# Antibody Fv variants against an orphan protein from Pseudoalteromonas

The target is an orphan protein from Pseudoalteromonas, possibly a single domain of it: MKLLFYVVIFAVAAFSVNKYYLSGKIDSEALTVADVIASYPVNIFDFKQTMADYAHHLCYKNEDVLSSQNISARECVNNHDDRKSDCESRIFRLAPLNLKTKEEVIDYSKQYTQCTLPYKYIMG

The starting Fv, with its heavy chain (HC) and light chain (LC) each numbered sequentially: VH: EVQLVQSGAEVKKPGESLKISCKGSGYTFTSRSIGWVRQMPGKGLEWMGIISPKDSRIRYSPSFQGQVTISADKSITTAYLQWSSLKASDTAMYYCARVTFFGILEYWGQGTLVTVSS VL: DIVMTQTPLSSPVTLGQPASISCRSSQSLQDILGINLLSWLQQRPGQPPRLLIYDADNRFSGVPDRFSGSGAGTDFTLKISRVEAEDVGVYYCMQNLKSPYTFGGGTKVEIK

Here is the predicted structure of the unmutated complex.
């Protein structure tokens, strides 16, 4: 009795998580960064991946500014990748599974870029 | 080198079907989206829609929703634009373009001229 | 839909002289982190469009440095510092902030 109950709860939870994850991928009409971060609600998994891609883009967009600080765009990307895990765990630990408002998306976006790209005067 | 090669010019009558193609090469086809742009004779550019070949997700411009079908076959690195019933007003040049995850139309095909007349 | 308005419609220029093309959007093209999602395209006679500038001010690979983009929000400018014969064609701005993506009406650059 108790074992069957736990198996059913686990199966329902696993199915719900898988359906929710796939629904975020399948039902999303968002094909670009701008579309993802403007398509409320924004699934937190899609958001994290999008912000990583966004941070890489910022490294190249700000190449001249970073060069004046003796940082190449490639070094910026590598440093982002090194910081990513720690930044995500601090920023998203208590984050909801879905970001429902523009204000939430802006707030988490700023926290992510400030944590992963701690450089002066970069745009974005 | 990145190339988008489109199928050749088409001359059609109203009511006929048509499927034109855009073959990508020189990059991992599933790493970028393909967008379609219409240019009517003597006119500017119009966004038609975009497809992700990785998972076949599509977004149409509202003006073209239900008017055309966008598809892709990633096994032959090809995207398609298709009409089930052409109208004379579909006479135009049609371009495909490689679209980054940031919505940038980096590389363009040579265009396919579609002429629809009775 | 975001409306994109270009001026002038035609820009006849003497070889070696500068050209300046304006693009105005009906709403801000800045994304949530402040990047202006505006591109400039060149269409030479009989050719497909080609990307010149992305993110308002970044030159695409292989584009000569005589092309520069500037602006923010709703007002953008493409400049050609010294027009060459190969620069003849129609120039379009395009926004990629919000679907459907929309284009300006085009500016024809020609040699007088």
């Amino acid at each position: 009795m108790k074992l069957l109950f736990y198996v059913v709860i686990f199966a329902v939870a696993a199915f719900s998580v898988n359906k929710y994850y796939l629904s975020g991928k399948i039902d999303s009409e968002a094909l670009t960064v701008a579309d993802v971060i403007a398509s409320y609600p924004v699934n937190i998994f899609d958001f994290k991946q999008t912000m990583a891609d966004y941070a890489h883009h910022l490294c190249y967009k700000n190449e001249d500014v970073l060069s004046s600080q003796n940082i190449s765009a490639r070094e910026c990307v590598n440093n982002h990748d090194d910081r990513k895990s720690d930044c995500e765990s601090r920023i998203f630990r208590l984050a909801p599974l879905n970001l429902k408002t523009k204000e939430e998306v802006i707030d988490y976006s700023k926290q992510y870029t400030q944590c992963t790209l701690p450089y002066k005067y970069i745009m974005g | 080198e990145v190339q988008l090669v489109q199928s050749g010019a088409e001359v059609k009558k109203p009511g006929e079907s048509l499927k034109i193609s855009c073959k990508g090469s020189g990059y991992t086809f599933t790493s970028r989206s393909i967008g379609w742009v219409r240019q009517m004779p003597g006119k500017g550019l119009e966004w038609m829609g975009i497809i992700s070949p990785k998972d076949s997700r599509i977004r149409y411009s509202p003006s073209f929703q239900g008017q055309v079908t966008i598809s892709a076959d990633k096994s032959i690195t090809t995207a398609y634009l298709q009409w089930s019933s052409l109208k004379a007003s579909d006479t135009a040049m049609y371009y495909c373009a490689r679209v980054t995850f940031f919505g940038i139309l980096e590389y363009w095909g040579q265009g396919t001229l579609v002429t629809v007349s009775s | 839909d975001i409306v994109m308005t270009q001026t002038p419609l035609s820009s006849p220029v003497t070889l070696g002289q500068p050209a300046s093309i304006s693009c105005r959007s009906s709403q801000s093209l800045q994304d949530i982190l402040g990047i202006n999602l505006l591109s400039w395209l060149q269409q030479r006679p009989g050719q497909p469009p080609r990307l010149l500038i992305y993110d308002a001010d970044n030159r695409f690979s292989g584009v000569p440095d005589r092309f520069s983009g500037s602006g923010a929000g709703t007002d953008f400018t493409l400049k050609i510092s010294r027009v060459e014969a190969e620069d003849v064609g129609v120039y379009y701005c395009m926004q990629n902030l919000k679907s459907p993506y929309t284009f300006g009406g085009g500016t024809k650059v020609e040699i007088k």

Every structure and change in binding described here is computed rather than measured, so each is best read as a plausible estimate.

## 1. HC F101->Y and LC L97->F

HC F101, in CDR-H3, makes a backbone-to-backbone hydrogen bond with target V33 and rests against V33 and D53. LC L97, in CDR-L3, only grazes target A34 and D35. With both substitutions, computed binding goes down sharply, and the starting design remains the parent sequence.

The mutant cannot be placed reliably on the target, so its contacts are unknown. Both substitutions add bulk, which makes crowding plausible, but either could be responsible.

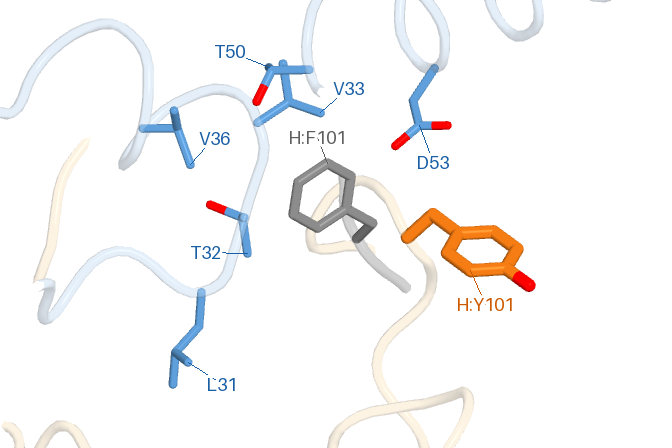
HC F101->Y overlaid on the parent pose, with the old side chain in gray, the new one in orange and target residues, including T32, V33 and D53, in blue. In every panel, a dashed line is a polar contact in that particular model; some don't hold up in repeat predictions, and the text doesn't count them.

## 2. LC I32->Y and LC D55->Y

LC I32, in CDR-L1, sits on a hydrophobic patch formed by target I37, V105 and I106. LC D55, in CDR-L2, hydrogen bonds to target H57 and, through its backbone, to K61, which it also lies against. This mutant is predicted to bind far more weakly and is set aside.

No dependable pose emerges. A tyrosine hydroxyl may be awkward on the hydrophobic patch, or the acid beside target K61 may be missed, and the two effects cannot be separated.

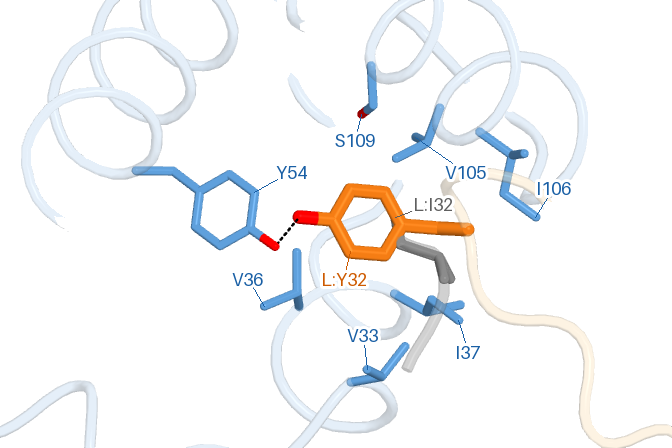
LC I32->Y with target V33, I37, Y54, V105, I106 and S109.

## 3. LC L33->M and LC L37->W

Both positions are in CDR-L1. LC L33 leans on target Y54 and S109, while LC L37 just brushes target A34. Predicted binding is much weaker, and neither substitution is kept.

The geometry of the complex is uncertain. A leucine with so little target contact may mainly support the antibody's own loops, which a tryptophan could displace, although the methionine may contribute too.

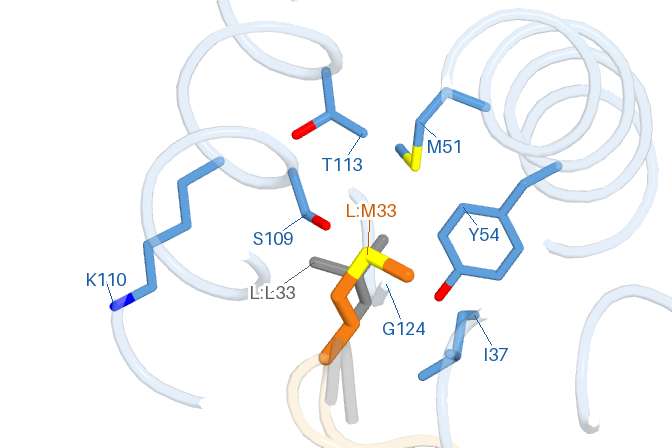
LC L33->M with target M51, Y54, S109 and K110.

## 4. HC F102->N

HC F102, in CDR-H3, nestles among target V33, D53, Y54 and H57, bridging two helical stretches. Asparagine here is predicted to weaken binding greatly, so the parent sequence stands.

There is no trustworthy pose to inspect. The likely explanation is that a short, polar amide cannot cover the valine and the two target rings as a larger nonpolar side chain does.

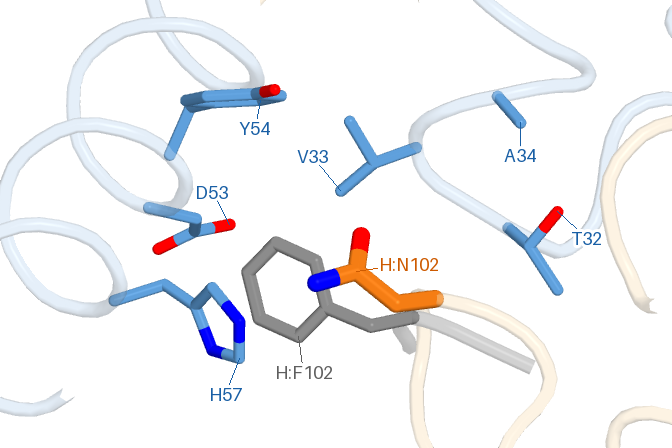
HC F102->N overlaid on the parent pose, among target V33, D53, Y54 and H57.

## 5. HC R59->Y

HC R59, in CDR-H2, forms a salt bridge with target D35. When it becomes tyrosine, computed binding goes down steeply, and the arginine stays.

The mutant's placement is unresolved, but a neutral phenol cannot replace a charge pair. Loss of the salt bridge is the simplest reading, with a poor fit of the ring also possible.

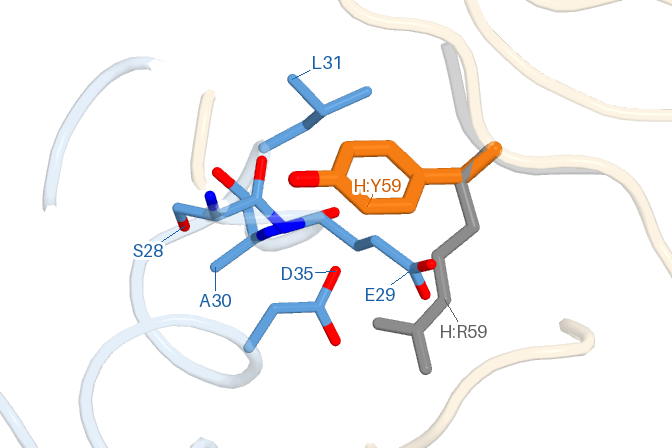
HC R59->Y overlaid on the parent pose, near target E29, L31 and D35.

## 6. LC I35->Y

LC I35, in CDR-L1, lies along one face of a target helix, touching Y54, L58 and K61. The tyrosine mutant is predicted to bind much more weakly and is not carried forward.

Its contacts cannot be assigned with confidence. The space against this helix probably suits a compact aliphatic group and is too tight for a long, rigid ring.

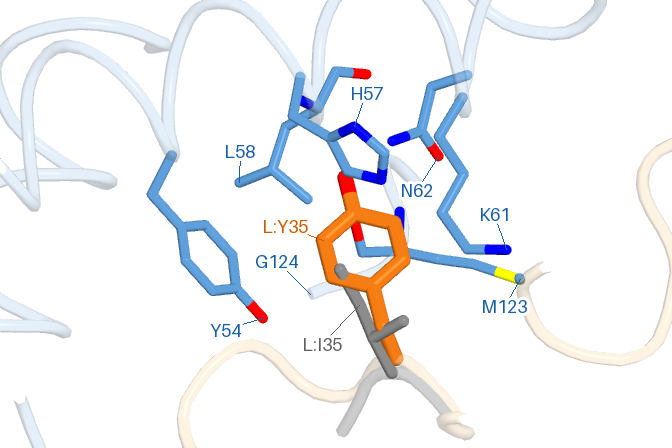
LC I35->Y overlaid on the parent pose, beside target Y54, H57, L58 and K61.

## 7. HC G103->S

HC G103, in CDR-H3, makes only glancing contact with target T32. Predicted binding is weaker with serine, a clear loss though smaller than the preceding ones, and glycine is retained.

The contacts do not explain this, and the mutant has no reliable pose. The loop may need a backbone conformation that glycine adopts easily, or there may be no room for a side chain.

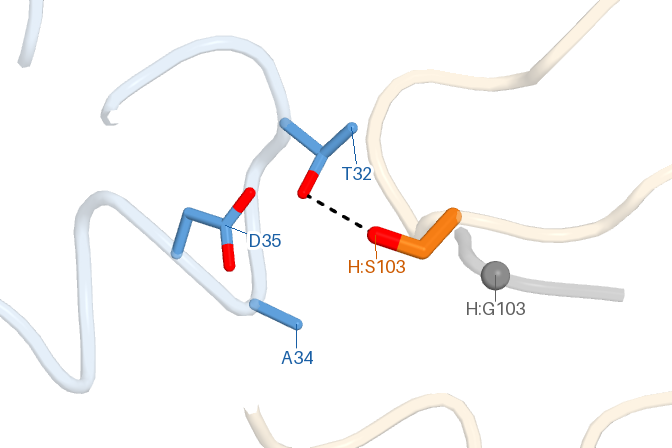
HC G103->S with target T32, A34 and D35.

## 8. HC I104->Y and LC L33->I

HC I104, in CDR-H3, scarcely reaches target H57, whereas LC L33 sits against target Y54 and S109. Together the substitutions are predicted to weaken binding severely, leaving the parent sequence unchanged.

Again the binding mode is undetermined. Tyrosine adds volume to CDR-H3, and isoleucine moves the side-chain branch next to the CDR-L1 backbone. Either could disturb the fit.

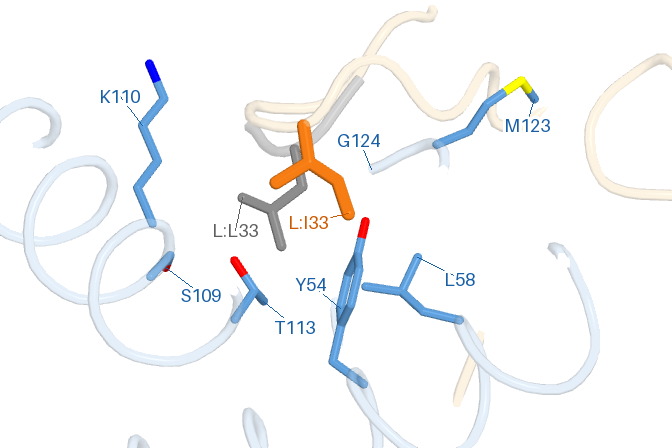
LC L33->I overlaid on the parent pose, with target Y54, L58, S109 and M123.

## 9. LC D31->R and LC L97->F

LC D31, in CDR-L1, both touches and hydrogen bonds to target Y54. LC L97 has marginal contact with target A34 and D35. Computed binding goes down a long way, and both substitutions are dropped.

No convincing pose is found. Replacing a short hydrogen-bond acceptor with a long cation could break the interaction with target Y54. However, LC L97->F also appears in mutant 1 and might account for both losses.

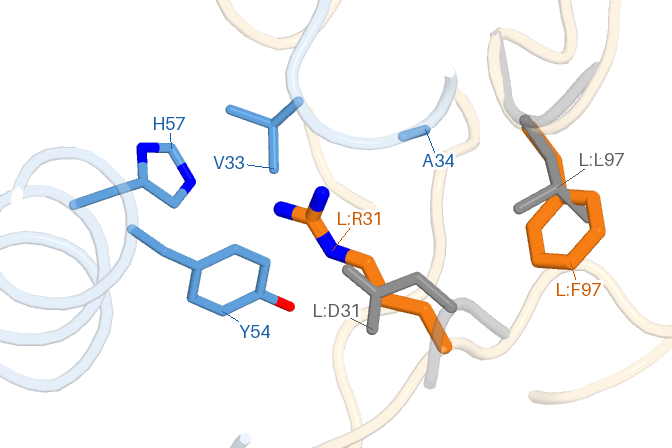
LC D31->R and LC L97->F overlaid on the parent pose, with target V33, A34, Y54 and H57.

## 10. HC F102->M

Methionine now replaces the ring of HC F102, which contacts target V33, D53, Y54 and H57. The mutant is predicted to bind far more tightly and becomes the parent sequence.

HC M102 still meets target V33, Y54 and H57 but no longer D53, and LC D55 loses its backbone hydrogen bond to target K61. The contacts alone therefore do not explain the gain. Taken with the asparagine result, it suggests that the site needs a sizeable nonpolar group, and that a flexible thioether fits with less strain than a phenyl ring.

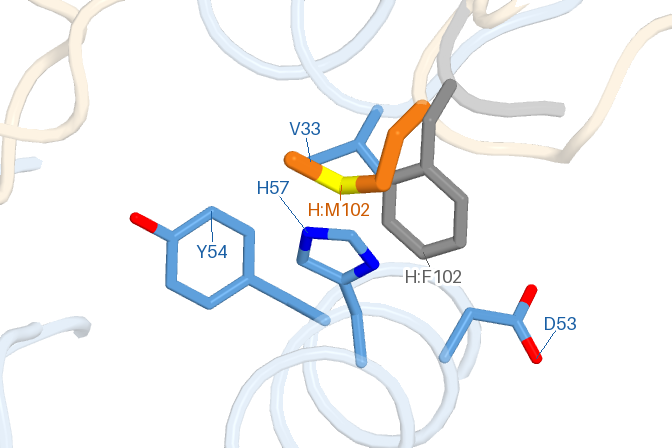
HC F102->M among target V33, D53, Y54 and H57.

## 11. LC I35->L

In the new parent sequence, LC I35 touches target Y54 and K61. With leucine, predicted binding is essentially unchanged, and isoleucine is kept.

LC L35 holds both contacts and also reaches target L58, to no evident benefit. Given the tyrosine result, size and aliphatic character seem to matter more here than where the side chain branches.

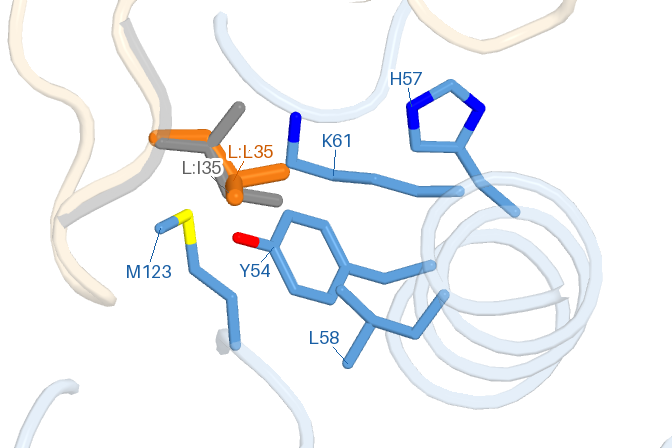
LC I35->L beside target Y54, H57, L58 and K61.

## 12. HC F101->Y and LC I35->Y

Here HC F101 has its backbone hydrogen bond to target V33 and lies against D53, while LC I35 contacts target Y54 and K61. Predicted binding is far weaker with the two tyrosines, and neither is adopted.

The complex is too uncertain to yield contacts. LC I35->Y caused a large predicted loss by itself in mutant 6 and could suffice here, so this says little about tyrosine at HC 101.

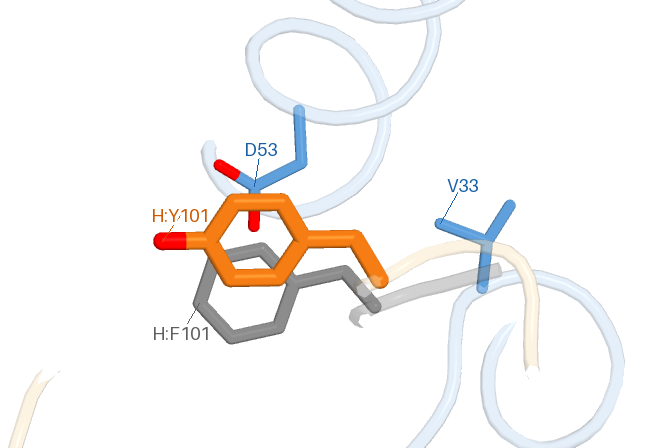
HC F101->Y overlaid on the parent pose, with target V33 and D53.

## 13. LC I32->W and LC N58->T

LC I32 covers target I37, V105 and I106. LC N58, in CDR-L2, hydrogen bonds to both the backbone and the side chain of target K61. Computed binding goes up, and both substitutions join HC M102 in the parent sequence.

LC W32 keeps the hydrophobic contacts, extends to target V33 and Y54, and hydrogen bonds to S109. LC T58 retains only the bond to the side chain of target K61. The indole is an appealing explanation, since it combines a broad nonpolar face with an NH donor. Still, neither substitution is tested alone, and the tyrosine at LC 32 in mutant 2 was also one of a pair, so the credit cannot be assigned.

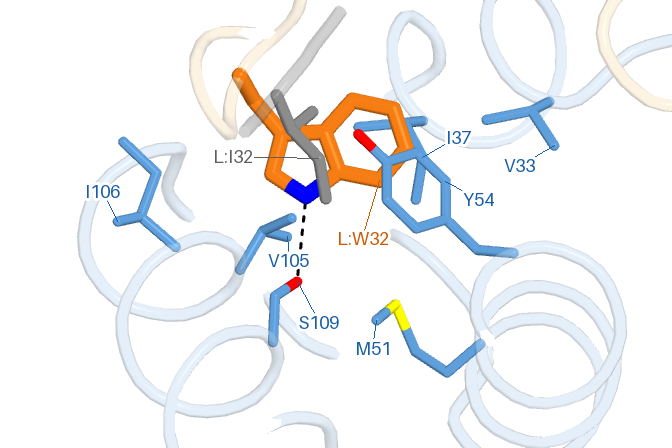
LC I32->W with target V33, I37, Y54, V105, I106 and S109.

## 14. HC F101->P

In this parent sequence, HC F101 spreads over target L31, T32, V33, T50 and D53 and still makes its backbone hydrogen bond with V33. Proline is predicted to strengthen binding and is carried forward.

HC P101 preserves that hydrogen bond and the contact with target D53 but gives up the other packing. Proline has no backbone NH, so its carbonyl must be the acceptor. The phenyl ring appears dispensable, and proline may help by holding CDR-H3 close to its bound conformation.

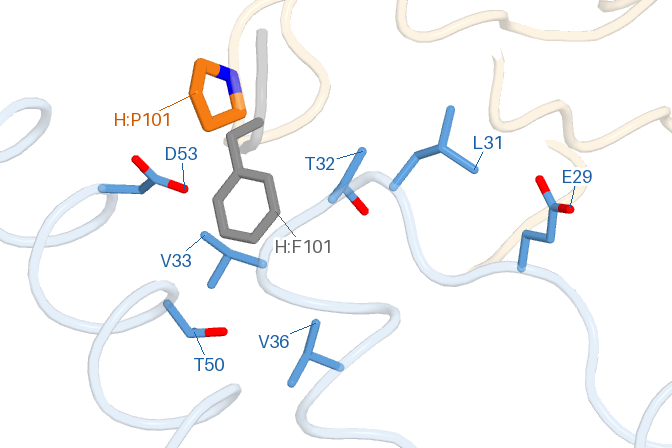
HC F101->P with target L31, T32, V33, T50 and D53.

## 15. LC L33->F

LC L33, now next to the tryptophan, contacts target Y54, S109 and M123. With phenylalanine the Fv is predicted to bind much more weakly, so leucine stays.

LC F33 still touches target Y54 and S109 but loses M123. Its neighbours are affected too: LC D31 no longer lies against target Y54, and LC W32 loses its hydrogen bond to target S109. The larger ring probably shifts CDR-L1 and loosens several interactions at once.

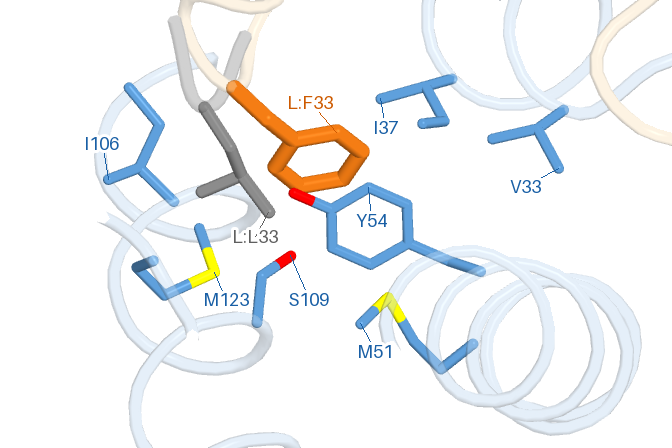
LC L33->F with target M51, Y54, I106, S109 and M123.

## The best design and what the predictions favor

Mutant 14 is the best overall. It carries HC F101->P, HC F102->M, LC I32->W and LC N58->T, has a confidently modelled interface, and is predicted to bind far more tightly than the starting design.

Its sequence: VH: EVQLVQSGAEVKKPGESLKISCKGSGYTFTSRSIGWVRQMPGKGLEWMGIISPKDSRIRYSPSFQGQVTISADKSITTAYLQWSSLKASDTAMYYCARVTPMGILEYWGQGTLVTVSS VL: DIVMTQTPLSSPVTLGQPASISCRSSQSLQDWLGINLLSWLQQRPGQPPRLLIYDADTRFSGVPDRFSGSGAGTDFTLKISRVEAEDVGVYYCMQNLKSPYTFGGGTKVEIK

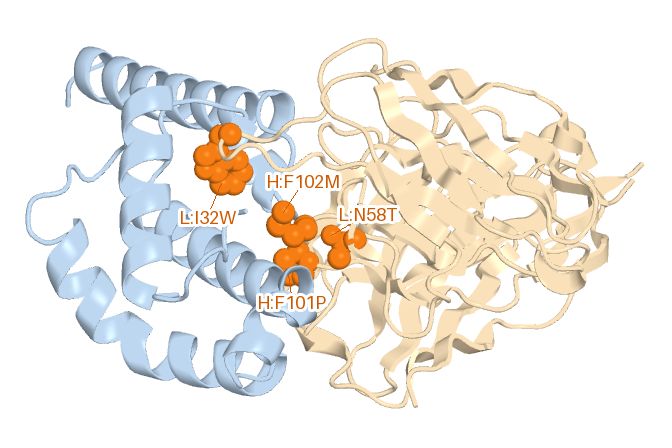
The whole final complex, with the target in pale blue, the Fv in pale orange and the side chains that differ from the start as orange spheres.

At the centre of the interface, the predictions favor a close nonpolar fit around target V33, Y54 and H57. In CDR-H3 this means proline at HC 101, with its backbone bonded to target V33, flexible methionine at HC 102, and glycine at HC 103. In CDR-L1 they favor leucine at LC 33 and either isoleucine or leucine at LC 35. The best design also has LC D31 bonded to target Y54, and LC W32 covering target I37, V105 and I106 while bonding to S109, although the tryptophan's benefit is seen only together with LC T58.

Around this core, the predictions favor complementary polar groups. HC R59 pairs with target D35, while LC D55, D57 and T58 gather around target K61, with LC D55 also bonding to target H57. HC I50 and R57 contact the target loop around L31, though neither is varied.

The single substitutions argue against a short polar residue at HC 102, serine at HC 103, trading the charge at HC 59 for tyrosine, and aromatic rings at LC 33 or LC 35. On this target, computed binding seems to depend more on the shape and chemistry of each side chain than on how much surface it touches.